Single-residue swaps in a nanobody against a HEAT repeat protein from Spiribacter

The surface covered by the binder lies on a HEAT repeat domain-containing protein from Spiribacter, and the sequence used may be only one domain of it. The covered patch is built mostly from helices, with several contributing loops. It is mixed in character: arginines and histidines sit beside acidic residues, a tyrosine, and small or greasy side chains. The binder is a nanobody, a single antibody domain that reaches its target mainly through three loops, CDR1, CDR2 and CDR3. The structures and the changes in binding reported here are a computational model's predictions; none of them was measured.

Target sequence: MWFHRRPRPDIHDTAPAVRRAAINAGAVGHNALRRVVTADPDSRVRSTAVGRLHDLVILRSVLEGDPDESVREAARVRYRQLLAGGDTLDLDYRRAALEACPDTQIIAHVARSAREPLLRRVAIGRIHEPRLLDEIRHHDTDPTVRAAAAERLALEAQRFQR
Starting nanobody sequence: QVQLQESGGGLVQAGSSLRLACAATGSLSDIDAVGWYRQAPGKQRGMVAIIDNDGSTLYADSVKGRFTISRDNAKNTVYLQMNSLKPEDTATYYCHALDFEGAYLGGGSIAYWGQGTQVTVSS

Backbone model:
Amino acid sequence: MWFHRRPRPDIHDTAPAVRRAAINAGAVGHNALRRVVTADPDSRVRSTAVGRLHDLVILRSVLEGDPDESVREAARVRYRQLLAGGDTLDLDYRRAALEACPDTQIIAHVARSAREPLLRRVAIGRIHEPRLLDEIRHHDTDPTVRAAAAERLALEAQRFQR
Amino acid sequence: QVQLQESGGGLVQAGSSLRLACAATGSLSDIDAVGWYRQAPGKQRGMVAIIDNDGSTLYADSVKGRFTISRDNAKNTVYLQMNSLKPEDTATYYCHALDFEGAYLGGGSIAYWGQGTQVTVSS
């Protein structure tokens, strides 16, 4: 029996595993990643490409609309990672996407984890859960973020008097 | 190196339309994301609309249904069509362009800003 070395990764190969290997090896540019995310028939190839994408608007479309649940979840994970500061993505772009984001779990993640105190404060303004606000009030490293959480918590307490 | 040139601002009456253009100059052949932001006196700069490379768009709630962002890749230009203008739309409008190549290669994204164009909407 002959053992054959696998061909080099190739994004155009008919085998999904070879296409995934090309993405994982970093052999694929941004335009090819965009094509894969929107058009590749294999969900594992799409999920792999999602993990490398930086386009927040495309990622939002994928997490809301890809037919495969694993791809949608991969896009959600990537989206919140980038919003929080992954790959040093531009702050104005991230803030814009956050302000338009309806997903309360993503907003909560940004409030806990975003690199910039400004972005954590923007997220805190949209949180209604008293336990999360109390956690942030006590544990955030930035005093302006702690103050914003305390202020928000006080507002929520007023809404639930008696 | 990329430079952005906004045009199309002016003074108009409420209910009017304007079309802003953002032309990229220099050697950038692909702009990964382009946005329009605005800043009124005494306010922080806020997002108006963003268009990603594939044409996907995002709008601020305050402009949905009235403003449309679009991209002409042949002219390397992004437009903001502004209909049904209101006095609260009065601001300096800035073009913002992103190059993701640095982020893809392990650095950070590179952002470019235009100088701004004034839009004034009288009641």

Residues were numbered sequentially along each chain. In the starting design, CDR3 supplied the broadest single contact: the binder's Phe100 touched the target's His30, His54, Asp55, Leu89 and Tyr93. In CDR1, Asp32 formed a salt bridge with the target's Arg34. In CDR2, Ile50 lay against the target's Tyr93, Ser56 against Val57 and Leu58 against Ala100. Framework residues Tyr37 and Trp113 met the target's Asp92. This design was the first incumbent, and each mutant was compared with the incumbent of its time.

Relative to the incumbent, Asn53Phe was predicted to make the interaction with the target weaker. Asn53, in CDR2, had rested on the target's Arg34. The phenylalanine kept that contact and added Asn31, but the binder's Ala33 lost Tyr93 and its Phe100 lost His30. The larger ring may have gained its local contact at the expense of neighboring ones. The starting design remained the incumbent.

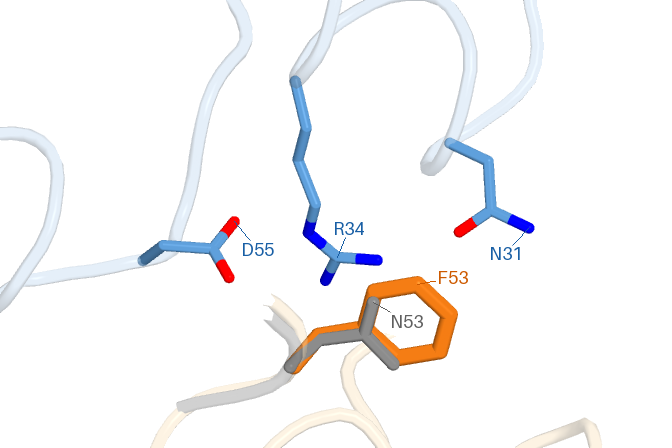
Close-up of Asn53Phe, with the old side chain in gray, the new one in orange and the target's Asn31, Arg34 and Asp55 in blue. In every panel, a dashed line is a polar contact in that particular model; the discussion ignores those that don't recur across predictions.

For Asp30Glu, in CDR1, the predicted binding was about unchanged relative to the incumbent. Asp30 had made only a marginal contact with the target's Asn31, and the glutamate made no steady contact at all. The swap kept the negative charge and gave up little at the interface, which probably explains the small effect. It was not carried forward.

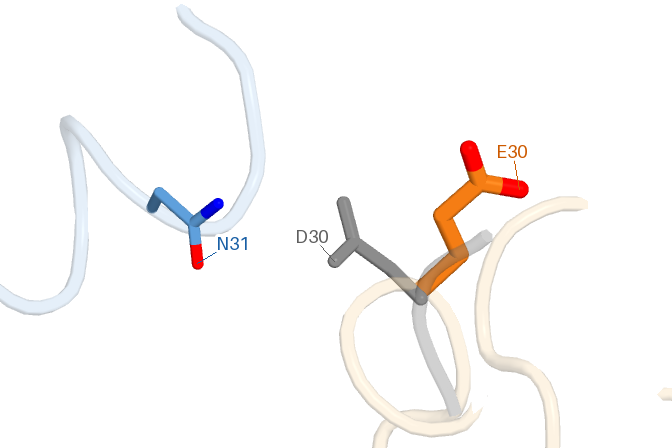
Close-up of Asp30Glu beside the target's Asn31.

With Asp32Ile, the binder was predicted to hold the target about as firmly as before. This CDR1 swap removed the salt bridge to the target's Arg34 and placed a greasy side chain against His54, Asp55 and Tyr93. Nearby, the binder's Phe100 lost its contacts with Asp55, Leu89 and Tyr93, while its Asp52 gained a hydrogen bond to the backbone of Ile58. The new nonpolar contacts may have roughly offset the lost ones. The incumbent stayed as it was.

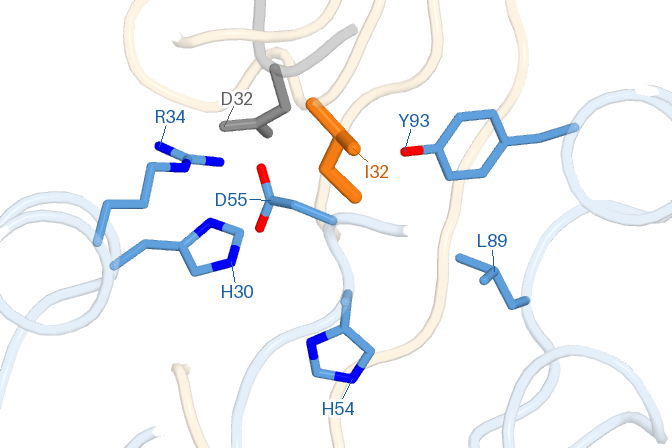
Close-up of Asp32Ile with the target's His30, Arg34, His54, Asp55, Leu89 and Tyr93.

It was the Phe100Ser mutant whose binding was assessed next, and that binding was predicted to be far weaker than the incumbent's. Phe100, in CDR3, had touched five target residues: His30, His54, Asp55, Leu89 and Tyr93. The model could not place the mutant reliably, so its new contacts cannot be read. Serine is small and polar, and likely could not replace so broad an aromatic contact. The swap was dropped.

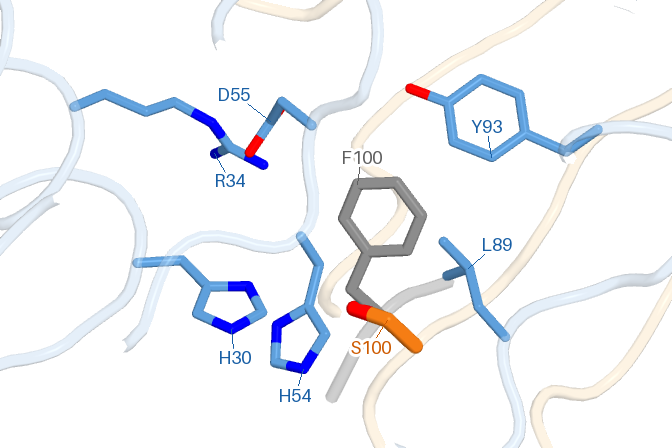
Close-up of Phe100Ser, laid onto the earlier design's pose, with the target's His30, Arg34, His54, Asp55, Leu89 and Tyr93.

The predicted consequence of Ser56Val was preserved binding, about level with the incumbent. Ser56, in CDR2, had touched the target's Val57, and valine did the same. Around it, the binder's Asp52 gave up its hydrogen bond and contact with Val57 and moved against Asp55, Asn53 gained a hydrogen bond to Asn31, and Ala33 lost Tyr93. A slightly greasier side chain that reached no new target residue presumably had little to add. The starting design was retained.

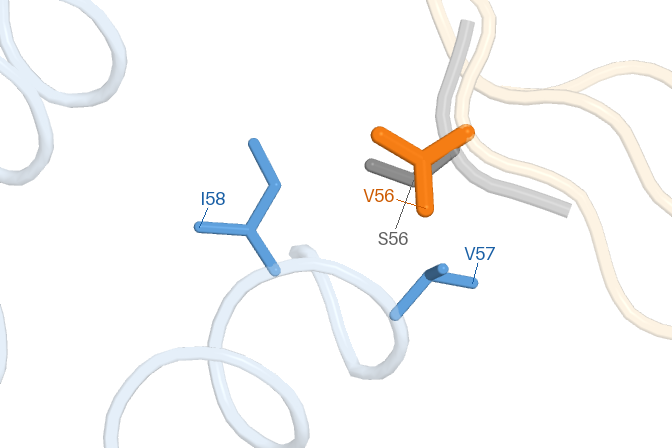
Close-up of Ser56Val with the target's Val57 and Ile58.

Relative to the incumbent, Asp30Asn was predicted to make the interaction with the target far weaker. The position is the CDR1 site where glutamate had been tolerated. Asparagine is close to aspartate in size but carries no charge, so the negative charge may matter here. The slight original contact with the target's Asn31 does not explain so large a drop, however, and the mutant had no reliable modelled placement to examine. The incumbent was unchanged.

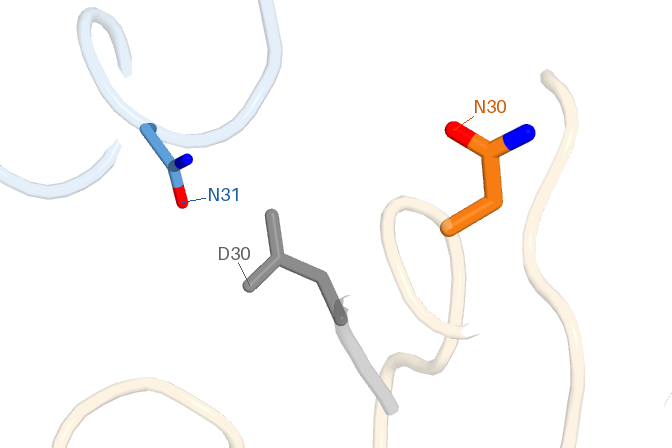
Close-up of Asp30Asn, laid onto the earlier design's pose, with the target's Asn31.

For Phe100Thr, the predicted binding was far weaker than the incumbent's. This swap returned to the CDR3 position whose phenylalanine met His30, His54, Asp55, Leu89 and Tyr93 on the target. Threonine is somewhat larger than serine, yet it is still small and partly polar, and again no dependable pose emerged. The result fits the inference that this site needs a bulky nonpolar group. The swap was not kept.

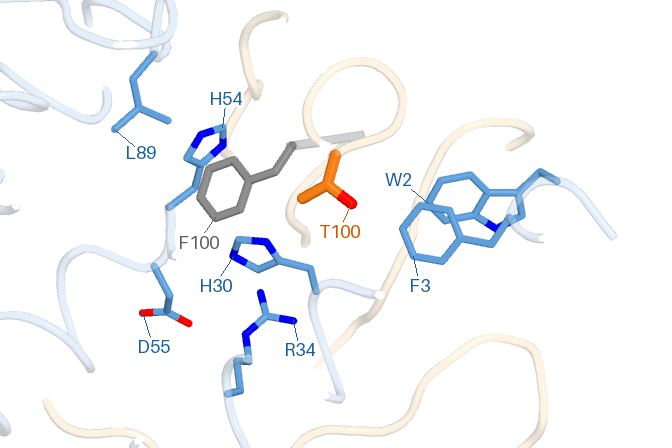
Close-up of Phe100Thr with the target's Trp2, Phe3, His30, Arg34, His54, Asp55 and Leu89.

With Asp52Phe, the binder was predicted to hold the target far less firmly. Asp52, in CDR2, sat uncomfortably near the like-charged Asp55 of the target, but it also hydrogen-bonded to Tyr93 and to the backbone of Val57. Phenylalanine removed the repulsion and, with it, any side-chain means of making those hydrogen bonds. Their loss probably weighed more, although the mutant's own contacts could not be modelled with confidence. The incumbent stood.

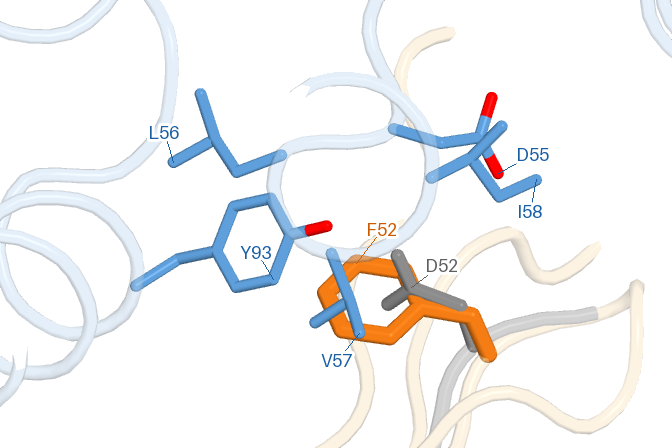
Close-up of Asp52Phe, laid onto the earlier design's pose, with the target's Asp55, Leu56, Val57, Ile58 and Tyr93.

It was the Ser56Tyr mutant whose binding was assessed here, and that binding was predicted to be far weaker than the incumbent's. Serine's contact with the target's Val57 was modest, and tyrosine offered a much larger, aromatic side chain ending in a polar hydroxyl. One possibility is that this hydroxyl suited the greasy surroundings poorly. With no trustworthy pose for the mutant, the contacts cannot settle the matter. The starting design carried on.

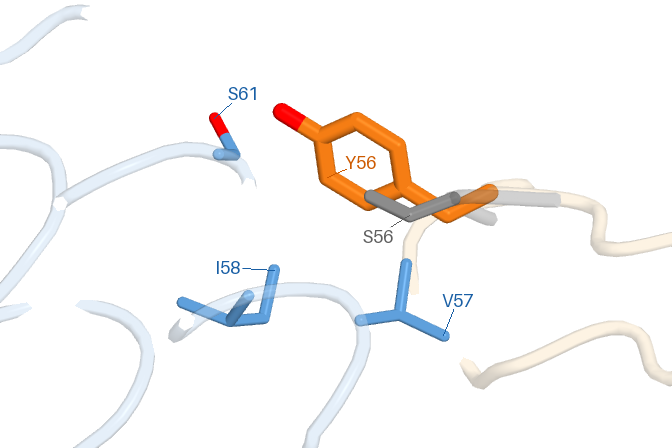
Close-up of Ser56Tyr with the target's Val57, Ile58 and Ser61.

The predicted consequence of Ser56Phe was strengthened binding, and this mutant became the new incumbent. Phenylalanine kept the contact with the target's Val57 and extended it to Thr38 and Ile58. Several surrounding changes matched those seen with valine: Asp52 moved from Val57 to Asp55, Asn53 bonded to Asn31, and Ala33 lost Tyr93. Since valine had brought no gain, the wider nonpolar contact of the ring is the likelier source of the improvement. The binder's Asp54 also came to rest on the target's Arg34, and may have contributed.

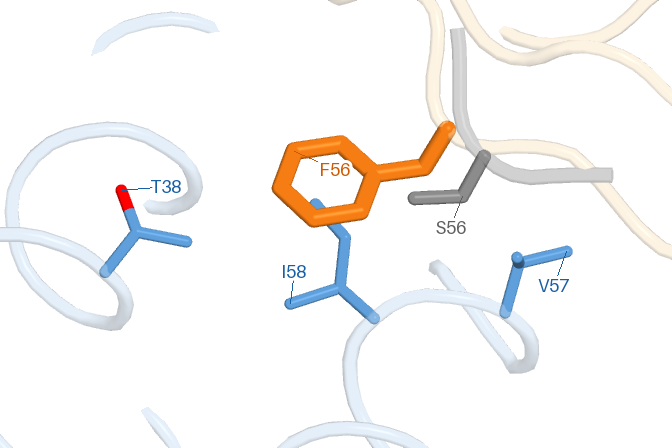
Close-up of Ser56Phe with the target's Thr38, Val57 and Ile58.

Relative to the new incumbent, which carried Phe56, Phe100Ile was predicted to make the interaction with the target weaker. Isoleucine still reached His30, His54, Leu89 and Tyr93 but lost Asp55. Elsewhere, the binder's Asn53 lost its hydrogen bond to Asn31, Asp54 its contact with Arg34 and Ala103 its contact with His54, while Ile50 gained Val57. The drop was smaller than with serine or threonine, which suggests that nonpolar bulk recovers part, but not all, of what the aromatic ring provides. The incumbent was kept.

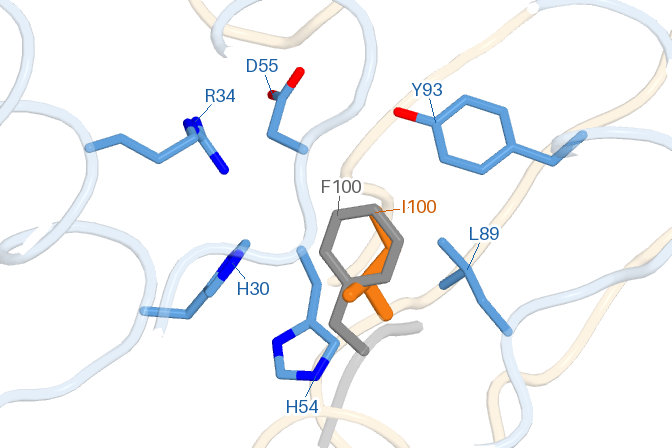
Close-up of Phe100Ile with the target's His30, Arg34, His54, Asp55, Leu89 and Tyr93.

For Tyr104Leu, in CDR3, the predicted binding was about unchanged relative to the incumbent. Tyr104 had touched the target's Leu33 and His54; leucine kept His54 and exchanged Leu33 for Gly29. One modest set of contacts replaced another, which is consistent with the level result. The swap was not adopted.

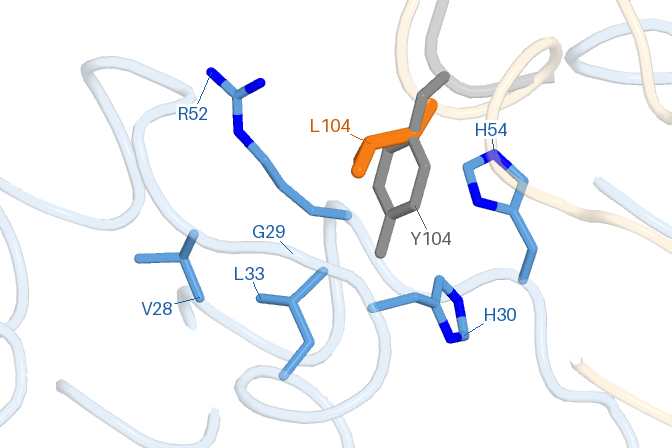
Close-up of Tyr104Leu with the target's Val28, Gly29, His30, Leu33, Arg52 and His54.

With Asp54Leu, the binder was predicted to hold the target more firmly, and the swap joined Phe56 in the incumbent. Asp54, in CDR2, had by then formed a salt bridge with the target's Arg34 as well as touching it. Leucine gave up the salt bridge but kept the contact, and the neighboring Asn53 also came to rest on Arg34. Tyr37 lost its contact with Asp92. Nonpolar contact may have been worth more than the ion pair here, though the contacts alone do not prove it.

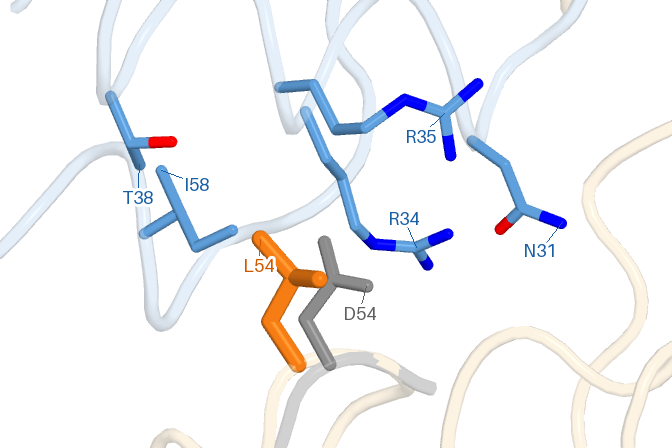
Close-up of Asp54Leu with the target's Asn31, Arg34, Arg35, Thr38 and Ile58.

It was the Ile50Arg mutant whose binding was assessed against this improved incumbent, and that binding was predicted to be far weaker. Ile50, in CDR2, lay against the target's Tyr93, and arginine still touched it. Tyr37 regained Asp92, while Asp52 lost Ile58. These small shifts do not account for the size of the loss; a long, charged side chain in place of a compact, greasy one is the plausible culprit. The incumbent was unaffected.

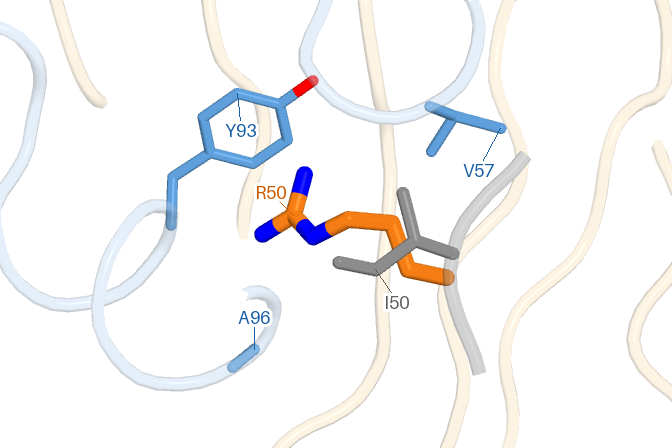
Close-up of Ile50Arg with the target's Val57, Tyr93 and Ala96.

The predicted consequence of Leu58Thr was weakened binding. Leu58, at the far end of CDR2, had rested on the target's Val57 and Ala100, and threonine met both only faintly. Asn53 also lost its contact with Arg34. The smaller, more polar side chain probably filled this nonpolar spot less well. Leu58 was retained.

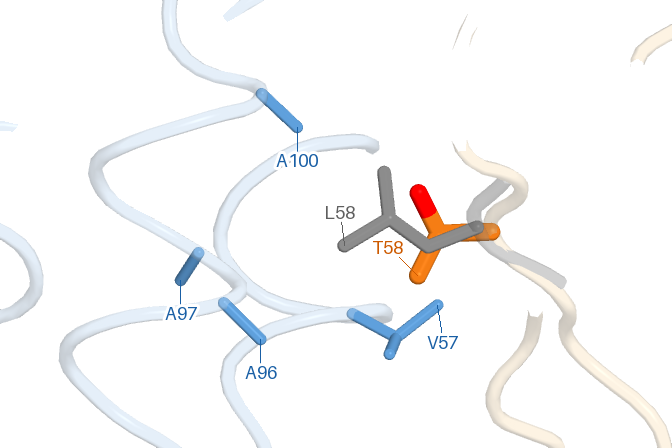
Close-up of Leu58Thr with the target's Val57, Ala96, Ala97 and Ala100.

Relative to the incumbent, now carrying both Phe56 and Leu54, Tyr104Leu was predicted to make the interaction with the target neither clearly stronger nor weaker. In this setting, the tyrosine side chain hydrogen-bonded to the backbone of the target's Val28 and touched Leu33. Leucine lost both but met Gly29, His30 and His54, and Tyr37 regained Asp92. The added nonpolar contacts may have compensated for the lost hydrogen bond. Tyr104 stayed in place.

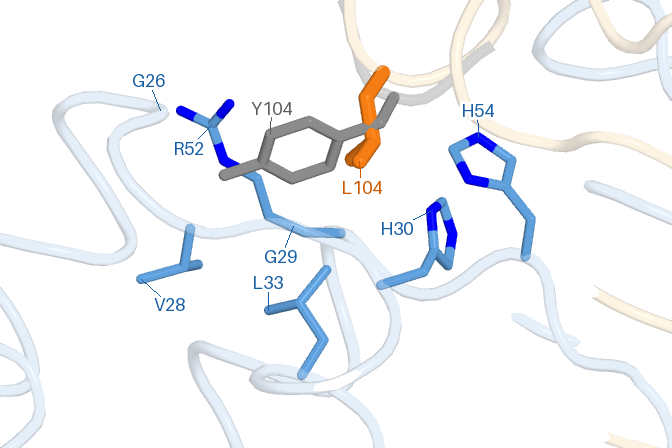
Close-up of Tyr104Leu in the later incumbent, with the target's Gly26, Val28, Gly29, His30, Leu33, Arg52 and His54.

The best design overall was therefore the starting nanobody with Ser56Phe and Asp54Leu, predicted to bind far more strongly than the start. In its modelled complex, Phe56 touched the target's Thr38, Val57, Ile58 and Ser61, Leu54 rested on Arg34, and Asp32 kept its salt bridge with that same arginine.

Final nanobody sequence: QVQLQESGGGLVQAGSSLRLACAATGSLSDIDAVGWYRQAPGKQRGMVAIIDNLGFTLYADSVKGRFTISRDNAKNTVYLQMNSLKPEDTATYYCHALDFEGAYLGGGSIAYWGQGTQVTVSS

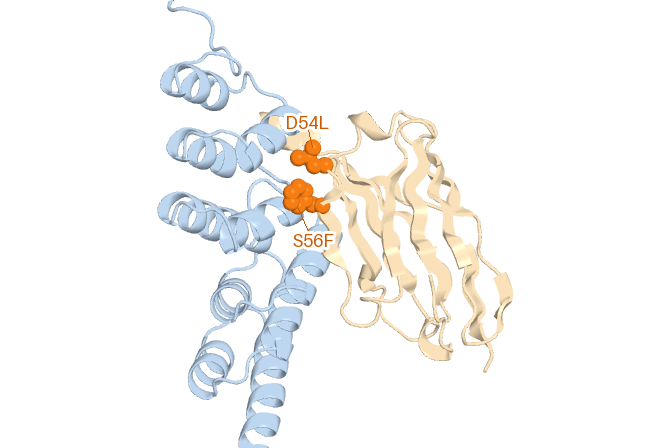
The whole final complex, with the target in pale blue, the binder in pale orange and the side chains that differ from the start as orange spheres.

Taken together, the predictions favor a binder that meets this target with nonpolar side chains at a few key positions. Position 100 calls for a large aromatic: phenylalanine was best, isoleucine fell short, and serine and threonine fared far worse. Position 56 favors phenylalanine, which spreads over Thr38, Val57 and Ile58; valine added nothing, and tyrosine was strongly disfavored. Leucine is preferred at 54, against Arg34, and at 58, against Val57 and Ala100. Position 50 should stay greasy rather than take on arginine's charge. Polar groups still have a place: aspartate at 52 was far better than phenylalanine, despite its closeness to the target's Asp55, and asparagine at 53 was better than phenylalanine. At position 30 a negative charge appears safer than asparagine, for reasons the contacts leave open. Positions 32 and 104 look more forgiving, since isoleucine and leucine, respectively, changed little there. The main things to avoid are small polar replacements at 100, a charged one at 50, and the assumption that any added aromatic ring will help.